Antibody Fv design against Sugar fermentation stimulation protein B

The target was Sugar fermentation stimulation protein B, possibly a single domain of it. Its site combined helices and neighboring loops, mixing aromatic and charged side chains.

Target sequence: MEQKLIDWHPADIIAALRKRGTSMAAESRRSGLSSSTLANVLTRPWPKGEMIIARAIGTEPWVIWPSRYHDPITHEFIDRSKLIRKDRRRHSKA

Starting Fv: VH: EVKLVESGGGLVKLGGSLKLSCAASGFNFKIYFMSWVRQTPEKRLELVAAITGMMKDTYYPDTVKGLFTISRDNAKNTLYLQMSRLKSEDTALYYCTRIRFGPRGFQPFDYWGQGTSVTVSS VL: DIVLTQSTSSLSASLGDRVTITCRASQDISYSLSWYQQRPDGTVKLLIYYAKDLASGVPSRFSGSGSGTDYSLTITNLEQEDIATYFCQQNEGPYLFTFGGGTKLEIK

The predicted pose of the binder on its target:
């Protein structure tokens, strides 16, 4: 049987970034945000922040947070990355 | 339940081209990372290419970079490997594999197909 | 690149035996090691991931151990269906994976 998809623990997310030679704070600054802003993704849904983290790790957001990308009742996949505004301007707001 | 079925292998001349296919079923294909792994006649296993799910980012080891192209059609649940300028060392059994990308970047190949044989002859 | 060495290419054992297959990495891979079973018909299954974790549906007579550069796969109470070739695989770091050379398990 296929194993259940479970959200990564915040400690595992931080460790995965460190293995890639980066950090939550570094990725936040690289994205034009304050050093502490990106950490909000660890506590609440935020598609843009999730994409920043997933890209830095080399994966997709729904791999890290399956609960945020599936309907809680039907269990169907929901691509919440479609909610991200295109960041053609320098300043994006989370 | 998870099923991966490769096809498209065969005999091909040195310098030739061949396209492999892998039909996937039993899981939500588009959100899973996929790869091709080959087994040489000496029974050594090596990664050939990997691709992410819906974003379709690709990875190749140096041995095949610029020669092989991994791709996927998420609407048809099909993975592909386009091979070009084939050499004798490309003779192998080619497996379609599913990647389970886990915490700390760990990525086991959790399901494998039966393999499709490619023989490169002069 | 990280080289994985399975020092024993072939191993003979009897049904009911306890066998241990080793895999040595050229550098510390921090438990980022998987074990695969390839049966004689060519079918391949994941047995162990993250050095010690049993994959879904794998019998408990299989176990993984090790740390740093030295890892092992242990099969207790060997059964006929366990006759196969066993490969280790690492993926410490980016998407570059490498495999050990394999250990073929045969019946005496």
């Amino acid at each position: 049987m296929e194993q259940k998809l479970i959200d990564w623990h915040p400690a595992d997310i931080i460790a995965a970034l460190r293995k890639r030679g980066t950090s939550m704070a570094a990725e936040s600054r690289r994205s034009g945000l304050s050093s502490s802003t990106l950490a909000n993704v660890l506590t609440r849904p935020w598609p843009k922040g999730e994409m920043i983290i997933a890209r830095a790790i080399g994966t997709e957001p729904w791999v890290i947070w399956p609960s945020r990308y599936h309907d809680p009742i039907t269990h169907e996949f929901i691509d919440r990355s479609k909610l991200i505004r295109k960041d053609r301007r320098r300043h994006s707001k989370a | 339940e998870v099923k991966l079925v490769e096809s498209g292998g065969g005999l091909v001349k040195l310098g030739g081209s061949l396209k492999l296919s892998c039909a996937a079923s039993g899981f939500n294909f588009k959100i899973y990372f996929m790869s091709w792994v080959r087994q040489t006649p000496e029974k050594r296993l090596e990664l050939v290419a990997a691709i992410t799910g819906m974003m379709k980012d690709t990875y190749y080891p140096d041995t095949v970079k610029g020669l092989f192209t991994i791709s996927r059609d998420n609407a048809k649940n099909t993975l592909y490997l386009q091979m070009s300028r084939l050499k004798s060392e490309d003779t192998a059994l080619y497996y379609c594999t599913r990647i389970r990308f886990g915490p700390r970047g760990f990525q086991p190949f959790d399901y494998w197909g039966q393999g499709t044989s490619v023989t490169v002859s002069s | 690149d990280i080289v994985l060495t399975q020092s024993t290419s072939s191993l003979s054992a009897s049904l009911g035996d306890r066998v241990t297959i080793t895999c040595r990495a050229s550098q510390d891979i921090s438990y980022s090691l998987s074990w695969y079973q390839q049966r004689p018909d060519g079918t391949v299954k994941l047995l162990i991931y993250y050095a010690k974790d049993l994959a879904s549906g794998v019998p408990s007579r299989f176990s993984g151990s090790g740390s740093g550069t030295d890892y092992s796969l242990t099969i207790t109470n060997l059964e006929q269906e366990d006759i196969a070739t066993y490969f280790c695989q690492q993926n410490e770091g980016p998407y570059l994976f490498t495999f050990g050379g394999g250990t073929k398990l045969e019946i005496k």

Binder residues carry H: (heavy) or L: (light), target residues have no prefix, and numbering is sequential along each chain. Initially, CDR-H1 and CDR-H2 gathered around Glu60, Trp62 and Phe77, while CDR-H3 reached Gln3, Trp8 and Asp12. All structures and outcomes here were computed, and none was confirmed by experiment.

1. H:K30I replaced a CDR-H1 lysine lying against Phe77, and L:Y49P a framework tyrosine with no consistent target contact. The mutant scored far below the starting design. It could not be placed reliably on the target. Proline may have distorted the framework, but neither mutation was tried alone.

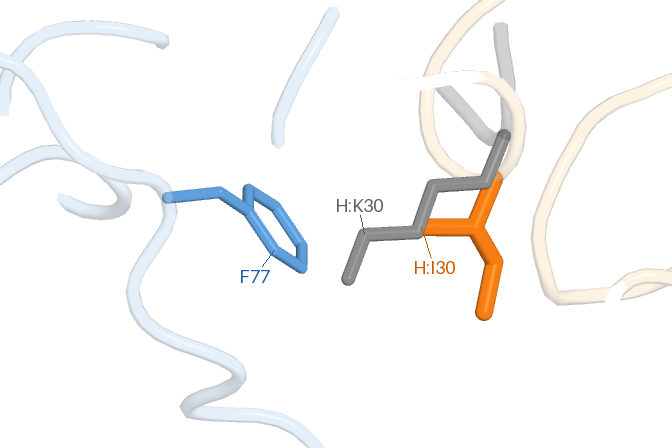
H:K30I beside Phe77, with the old side chain gray, the new one orange and target residues blue. In every panel, a dashed line is a polar contact in that particular model; only those that persist from model to model count as bonds in the text.

2. In CDR-H2, H:T52H changed a threonine that grazed Glu60, and H:M55V a methionine that met Met51 and Glu60 and hydrogen-bonded to the latter through its backbone. Predicted affinity fell sharply. No dependable binding geometry emerged; a larger ring or a branched side chain might have disturbed the loop around Glu60.

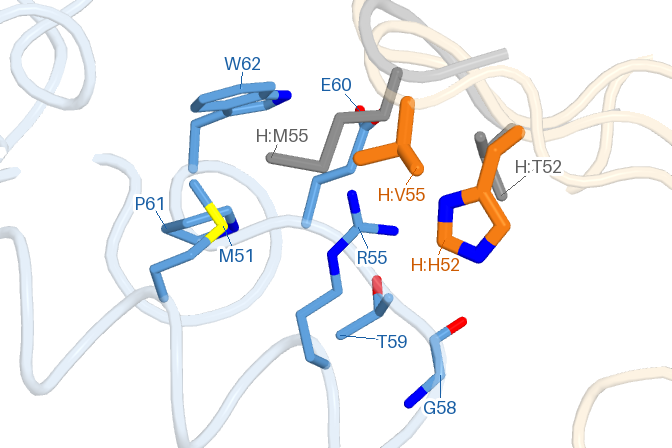
H:T52H and H:M55V laid onto the earlier pose, near Met51, Arg55, Glu60 and Trp62.

3. H:R104S removed the CDR-H3 arginine that formed a salt bridge with Asp12. This was computed to be unfavorable. Serine only brushed Trp8 and Asp12, and H:Phe101 lost Ile57. Giving up the charge pair probably accounted for the cost in this background.

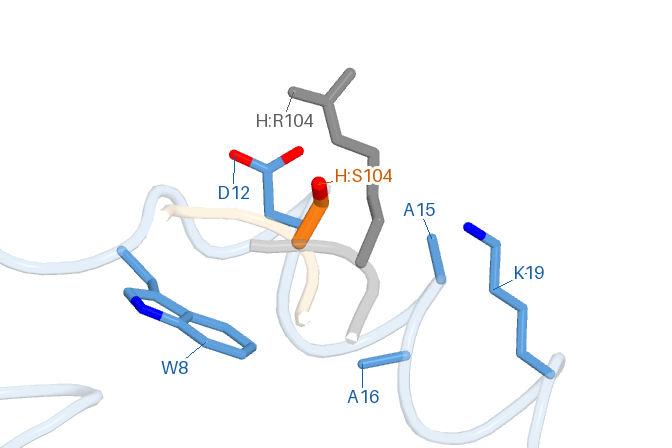
H:R104S with Trp8, Asp12 and Lys19.

4. H:G102L added a side chain to a CDR-H3 glycine in faint contact with Trp8. It was predicted to strengthen binding, and the mutant became the current lead. Leucine still only skimmed Trp8, although H:Met55 gained contact with Arg55. Local contacts did not explain the gain; replacing flexible glycine may have steadied the loop.

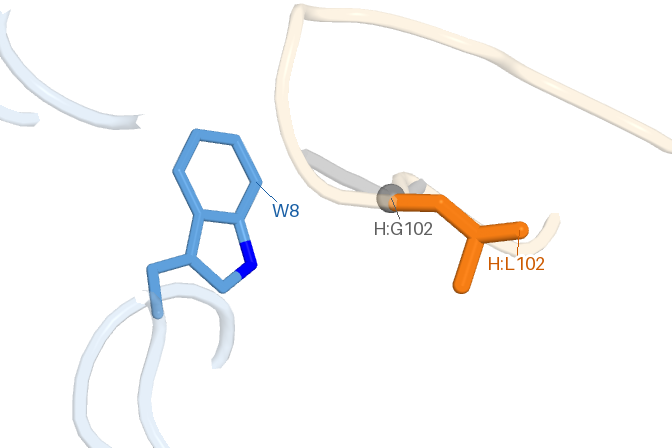
H:G102L beside Trp8.

5. In CDR-H3, H:P103Q replaced a proline resting on Trp8 and Asp12, and H:G105I a glycine at the edge of Trp8. The pair scored below the current lead. Glutamine met Ile6 instead and the H:Leu102 backbone hydrogen-bonded to Trp8, but H:Phe101 lost Trp8, Ile57 and Thr59, suggesting that a shifted loop had unseated its aromatic anchor.

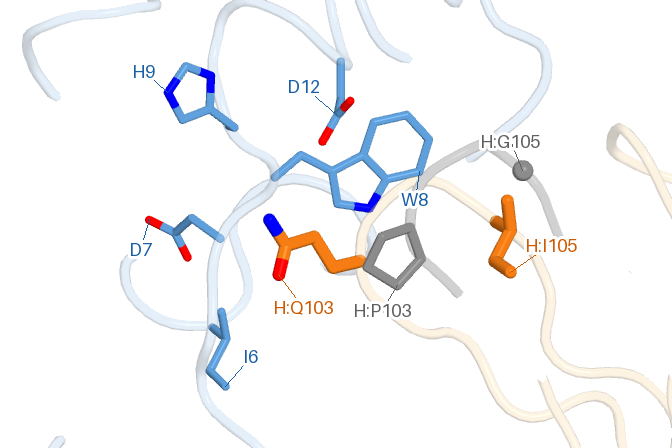
H:P103Q and H:G105I near Ile6, Trp8 and Asp12, with the old binder laid onto the new pose.

6. H:I31V shortened a CDR-H1 residue touching Trp62 and Phe77. Predicted affinity fell. Valine kept both partners but, being one carbon smaller, probably covered their rings less completely.

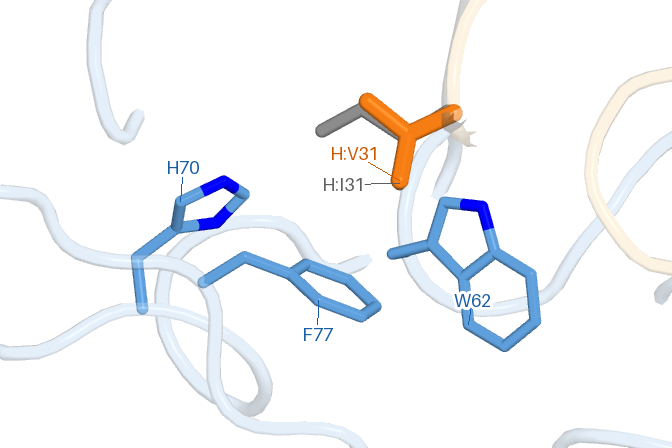
H:I31V with Trp62, His70 and Phe77.

7. H:R104G replaced the arginine that paired with Asp12 and whose backbone now hydrogen-bonded to Lys19, while H:Q107I changed a CDR-H3 residue without a regular target partner. Together they were computed to be strongly unfavorable. Glycine scarcely reached Trp8 and Asp12, and isoleucine found no partner. Lost polar bonds and a looser loop were plausible causes.

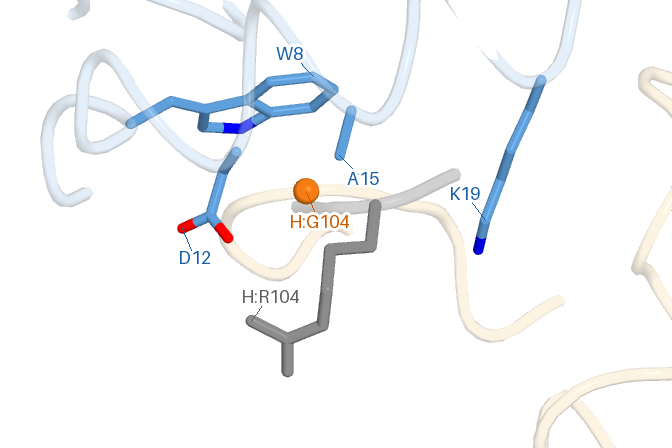
H:R104G with Trp8, Asp12 and Lys19.

8. H:R100L replaced a CDR-H3 arginine hydrogen-bonded to Gln3, and H:R104S the one engaging Asp12 and Lys19. Predicted affinity rose greatly, and both mutations entered the current lead. Leucine lay against Met1, while serine hydrogen-bonded to Asp12 and kept the backbone bond to Lys19. L:Tyr95 settled against Gly58, and H:Ile31 lost Trp62. Since H:R104S alone had been unfavorable, leucine's nonpolar contact was a plausible source of the gain, but the background had also changed and H:R100L was never isolated.

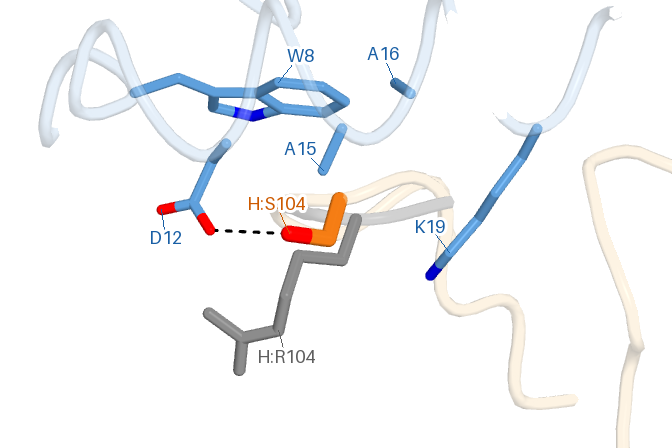
H:R104S with Trp8, Asp12, Ala15, Ala16 and Lys19.

9. L:G93F put a ring on a CDR-L3 glycine that lightly touched Lys19. It was predicted to weaken binding. Phenylalanine reached Arg20, but L:Tyr95 lost its hydrogen bond to the Gly58 backbone and heavy-chain contacts were reshuffled. The added bulk may have disturbed more than it contributed.

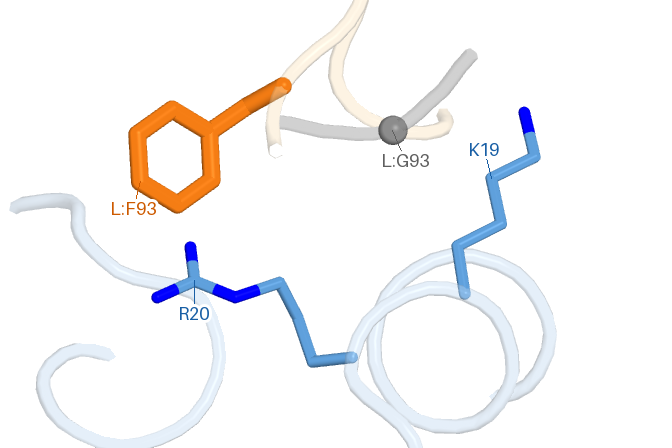
L:G93F beside Lys19 and Arg20.

10. L:Y49I replaced the framework tyrosine now lying against Met1, and L:Y95S the CDR-L3 tyrosine that covered Gly58 and bonded to its backbone. This mutant scored below the current lead. Neither replacement kept a stable target contact, probably because both lacked tyrosine's reach.

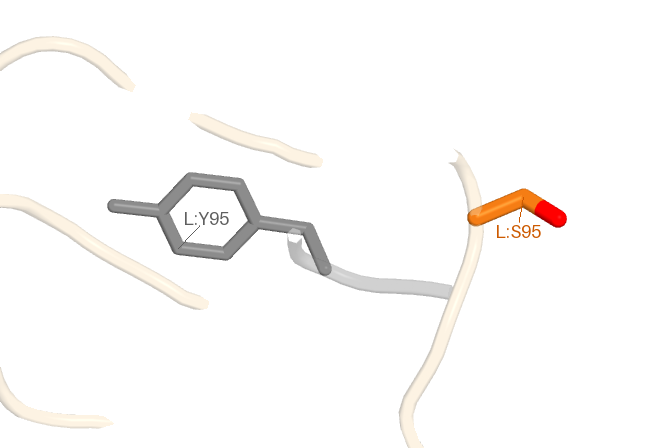
L:Y95S, with the old binder laid onto the new pose and no target residue close enough to draw.

11. H:P103F exchanged the proline on Trp8 and Asp12 for an aromatic residue. The result was a steep fall in predicted affinity. Phenylalanine retained Asp12 but lost Trp8. As with the glutamine mutant, this suggested that proline's compact ring and constrained backbone suited the spot.

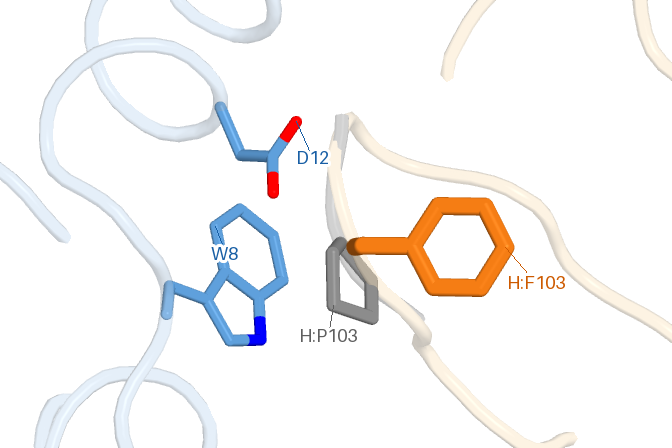
H:P103F beside Trp8 and Asp12.

12. H:M55I altered the methionine spanning Met51, Arg55, Glu60 and Trp62, and H:S104K the serine bonded to Asp12 and Lys19. The combination was computed to be unfavorable. Isoleucine lost Trp62, and lysine touched Asp12 with neither a hydrogen bond nor a salt bridge. Either change could have been responsible.

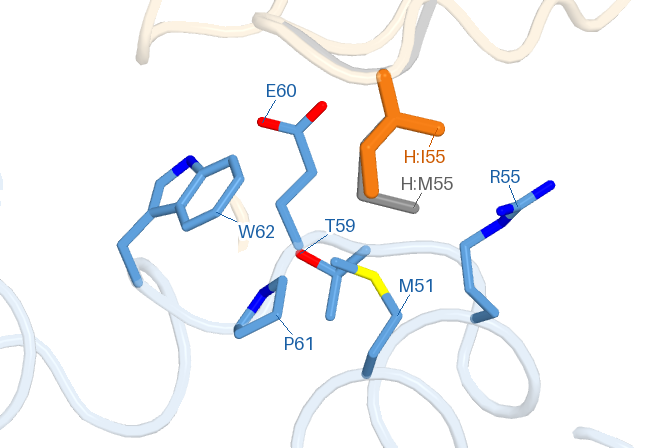
H:M55I with Met51, Arg55, Glu60 and Trp62.

13. H:Y59F changed a CDR-H2 tyrosine that grazed Arg20 and Gly58, and H:D110S a CDR-H3 aspartate that grazed Met1. Predicted affinity was essentially unchanged, and neither was kept. Phenylalanine sat against Gly58 while serine stayed marginal to Met1, suggesting that the removed hydroxyl and charge mattered little.

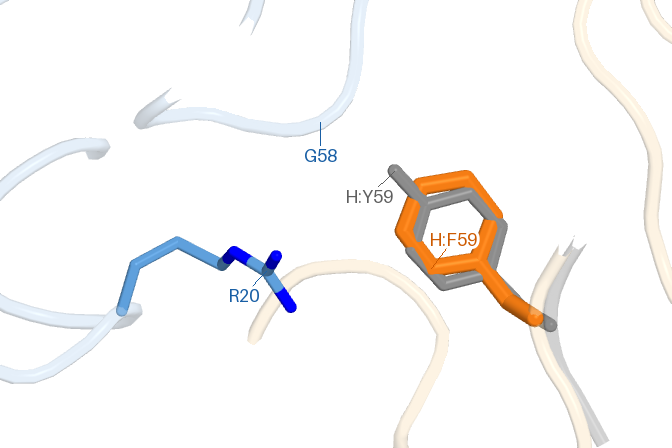
H:Y59F beside Arg20 and Gly58.

14. H:I31M replaced an isoleucine that by now only brushed Gln3 and Glu60, and H:D110T the aspartate near Met1. The mutant scored above the current lead and took its place. Methionine reached Trp62 and Phe77, and threonine rested against Met1. Glu2 gained a salt bridge with H:Arg98 and contact with H:Leu100. Better packing at both patches probably helped, though their shares could not be separated.

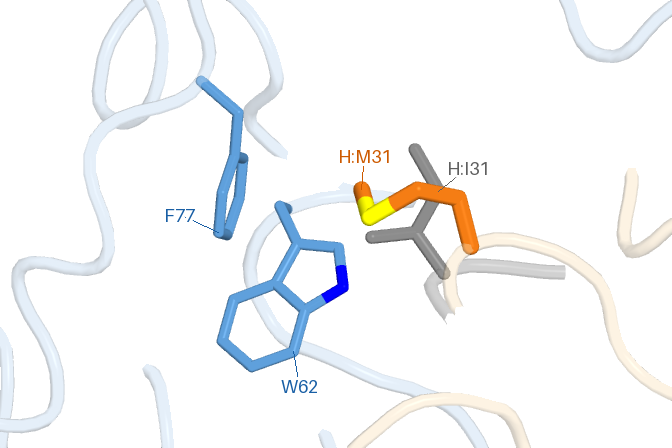
H:I31M beside Trp62 and Phe77.

15. H:S104N changed the serine bonded to Asp12 and Lys19, and L:E92A a CDR-L3 glutamate on the fringe of Lys19. The mutant scored about level with the current lead and was not retained. Asparagine traded the Asp12 hydrogen bond for another to Lys19, perhaps an even exchange, while alanine remained peripheral.

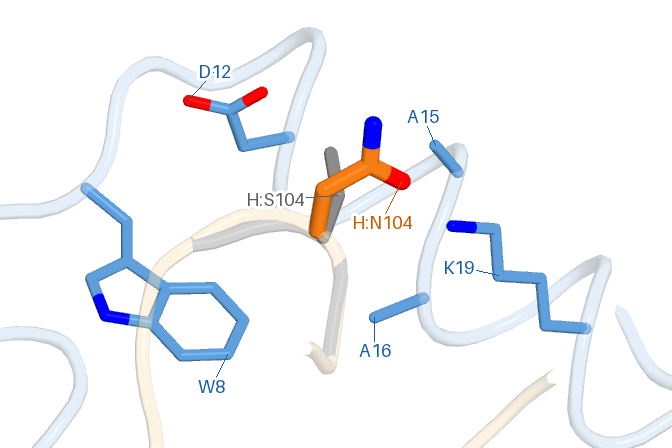
H:S104N with Trp8, Asp12 and Lys19.

16. H:F33N removed a CDR-H1 ring covering Thr59, Glu60 and Val63, and H:M54W enlarged a CDR-H2 residue touching Trp62 and Phe77. The pair was predicted to weaken binding. Asparagine only skimmed Thr59, while tryptophan kept Phe77 and hydrogen-bonded to Asp79 but lost Trp62. The H:Gly53 backbone also released Glu60. The new bond apparently could not offset these central losses.

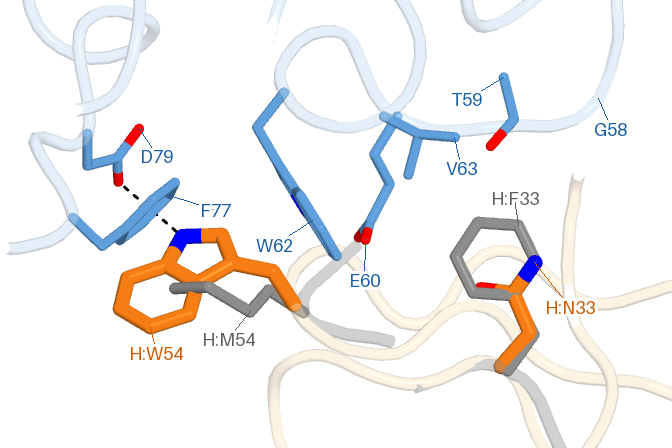
H:F33N and H:M54W with Thr59, Glu60, Trp62, Phe77 and Asp79.

The best design was mutant 14, which carried H:I31M, H:R100L, H:G102L, H:R104S and H:D110T. It scored far above the start, with a confidently predicted interface.

Final Fv: VH: EVKLVESGGGLVKLGGSLKLSCAASGFNFKMYFMSWVRQTPEKRLELVAAITGMMKDTYYPDTVKGLFTISRDNAKNTLYLQMSRLKSEDTALYYCTRILFLPSGFQPFTYWGQGTSVTVSS VL: DIVLTQSTSSLSASLGDRVTITCRASQDISYSLSWYQQRPDGTVKLLIYYAKDLASGVPSRFSGSGSGTDYSLTITNLEQEDIATYFCQQNEGPYLFTFGGGTKLEIK

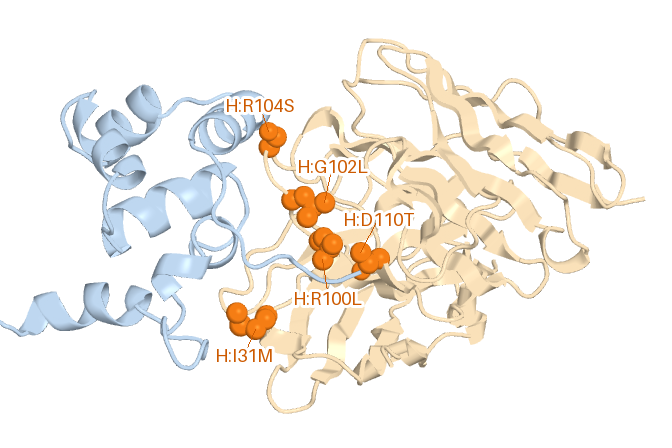
The final complex, with the target pale blue, the binder pale orange and side chains that differ from the start as orange spheres.

Against this target, the predictions favored nonpolar coverage held in place by hydrogen bonds. The CDR-H2 backbone bonded to Glu60, flanked by aromatic H:Phe33, while long, flexible H:Met31, H:Met54 and H:Met55 covered the surface around Trp62 and Phe77. Trp8 was best served by aromatic H:Phe101 and rigid H:Pro103, with leucine preferred to glycine between them. H:Leu100, H:Thr110 and L:Tyr49 surrounded Met1, and L:Tyr95 reached the Gly58 backbone. Salt bridges joined H:Arg98 to Glu2 and H:Asp57 to Arg55. At H:104, a small hydrogen-bonding residue sufficed alongside H:Leu100 and H:Leu102, although arginine was preferred to serine in the starting background.

The predictions argued against replacing H:Pro103, shortening H:31 to valine or placing a bulky ring at L:93. Less certainly, because the mutations came in pairs, they disfavored beta-branched residues at H:55, glycine at H:104, and losing the rings of H:Phe33, L:Tyr49 or L:Tyr95.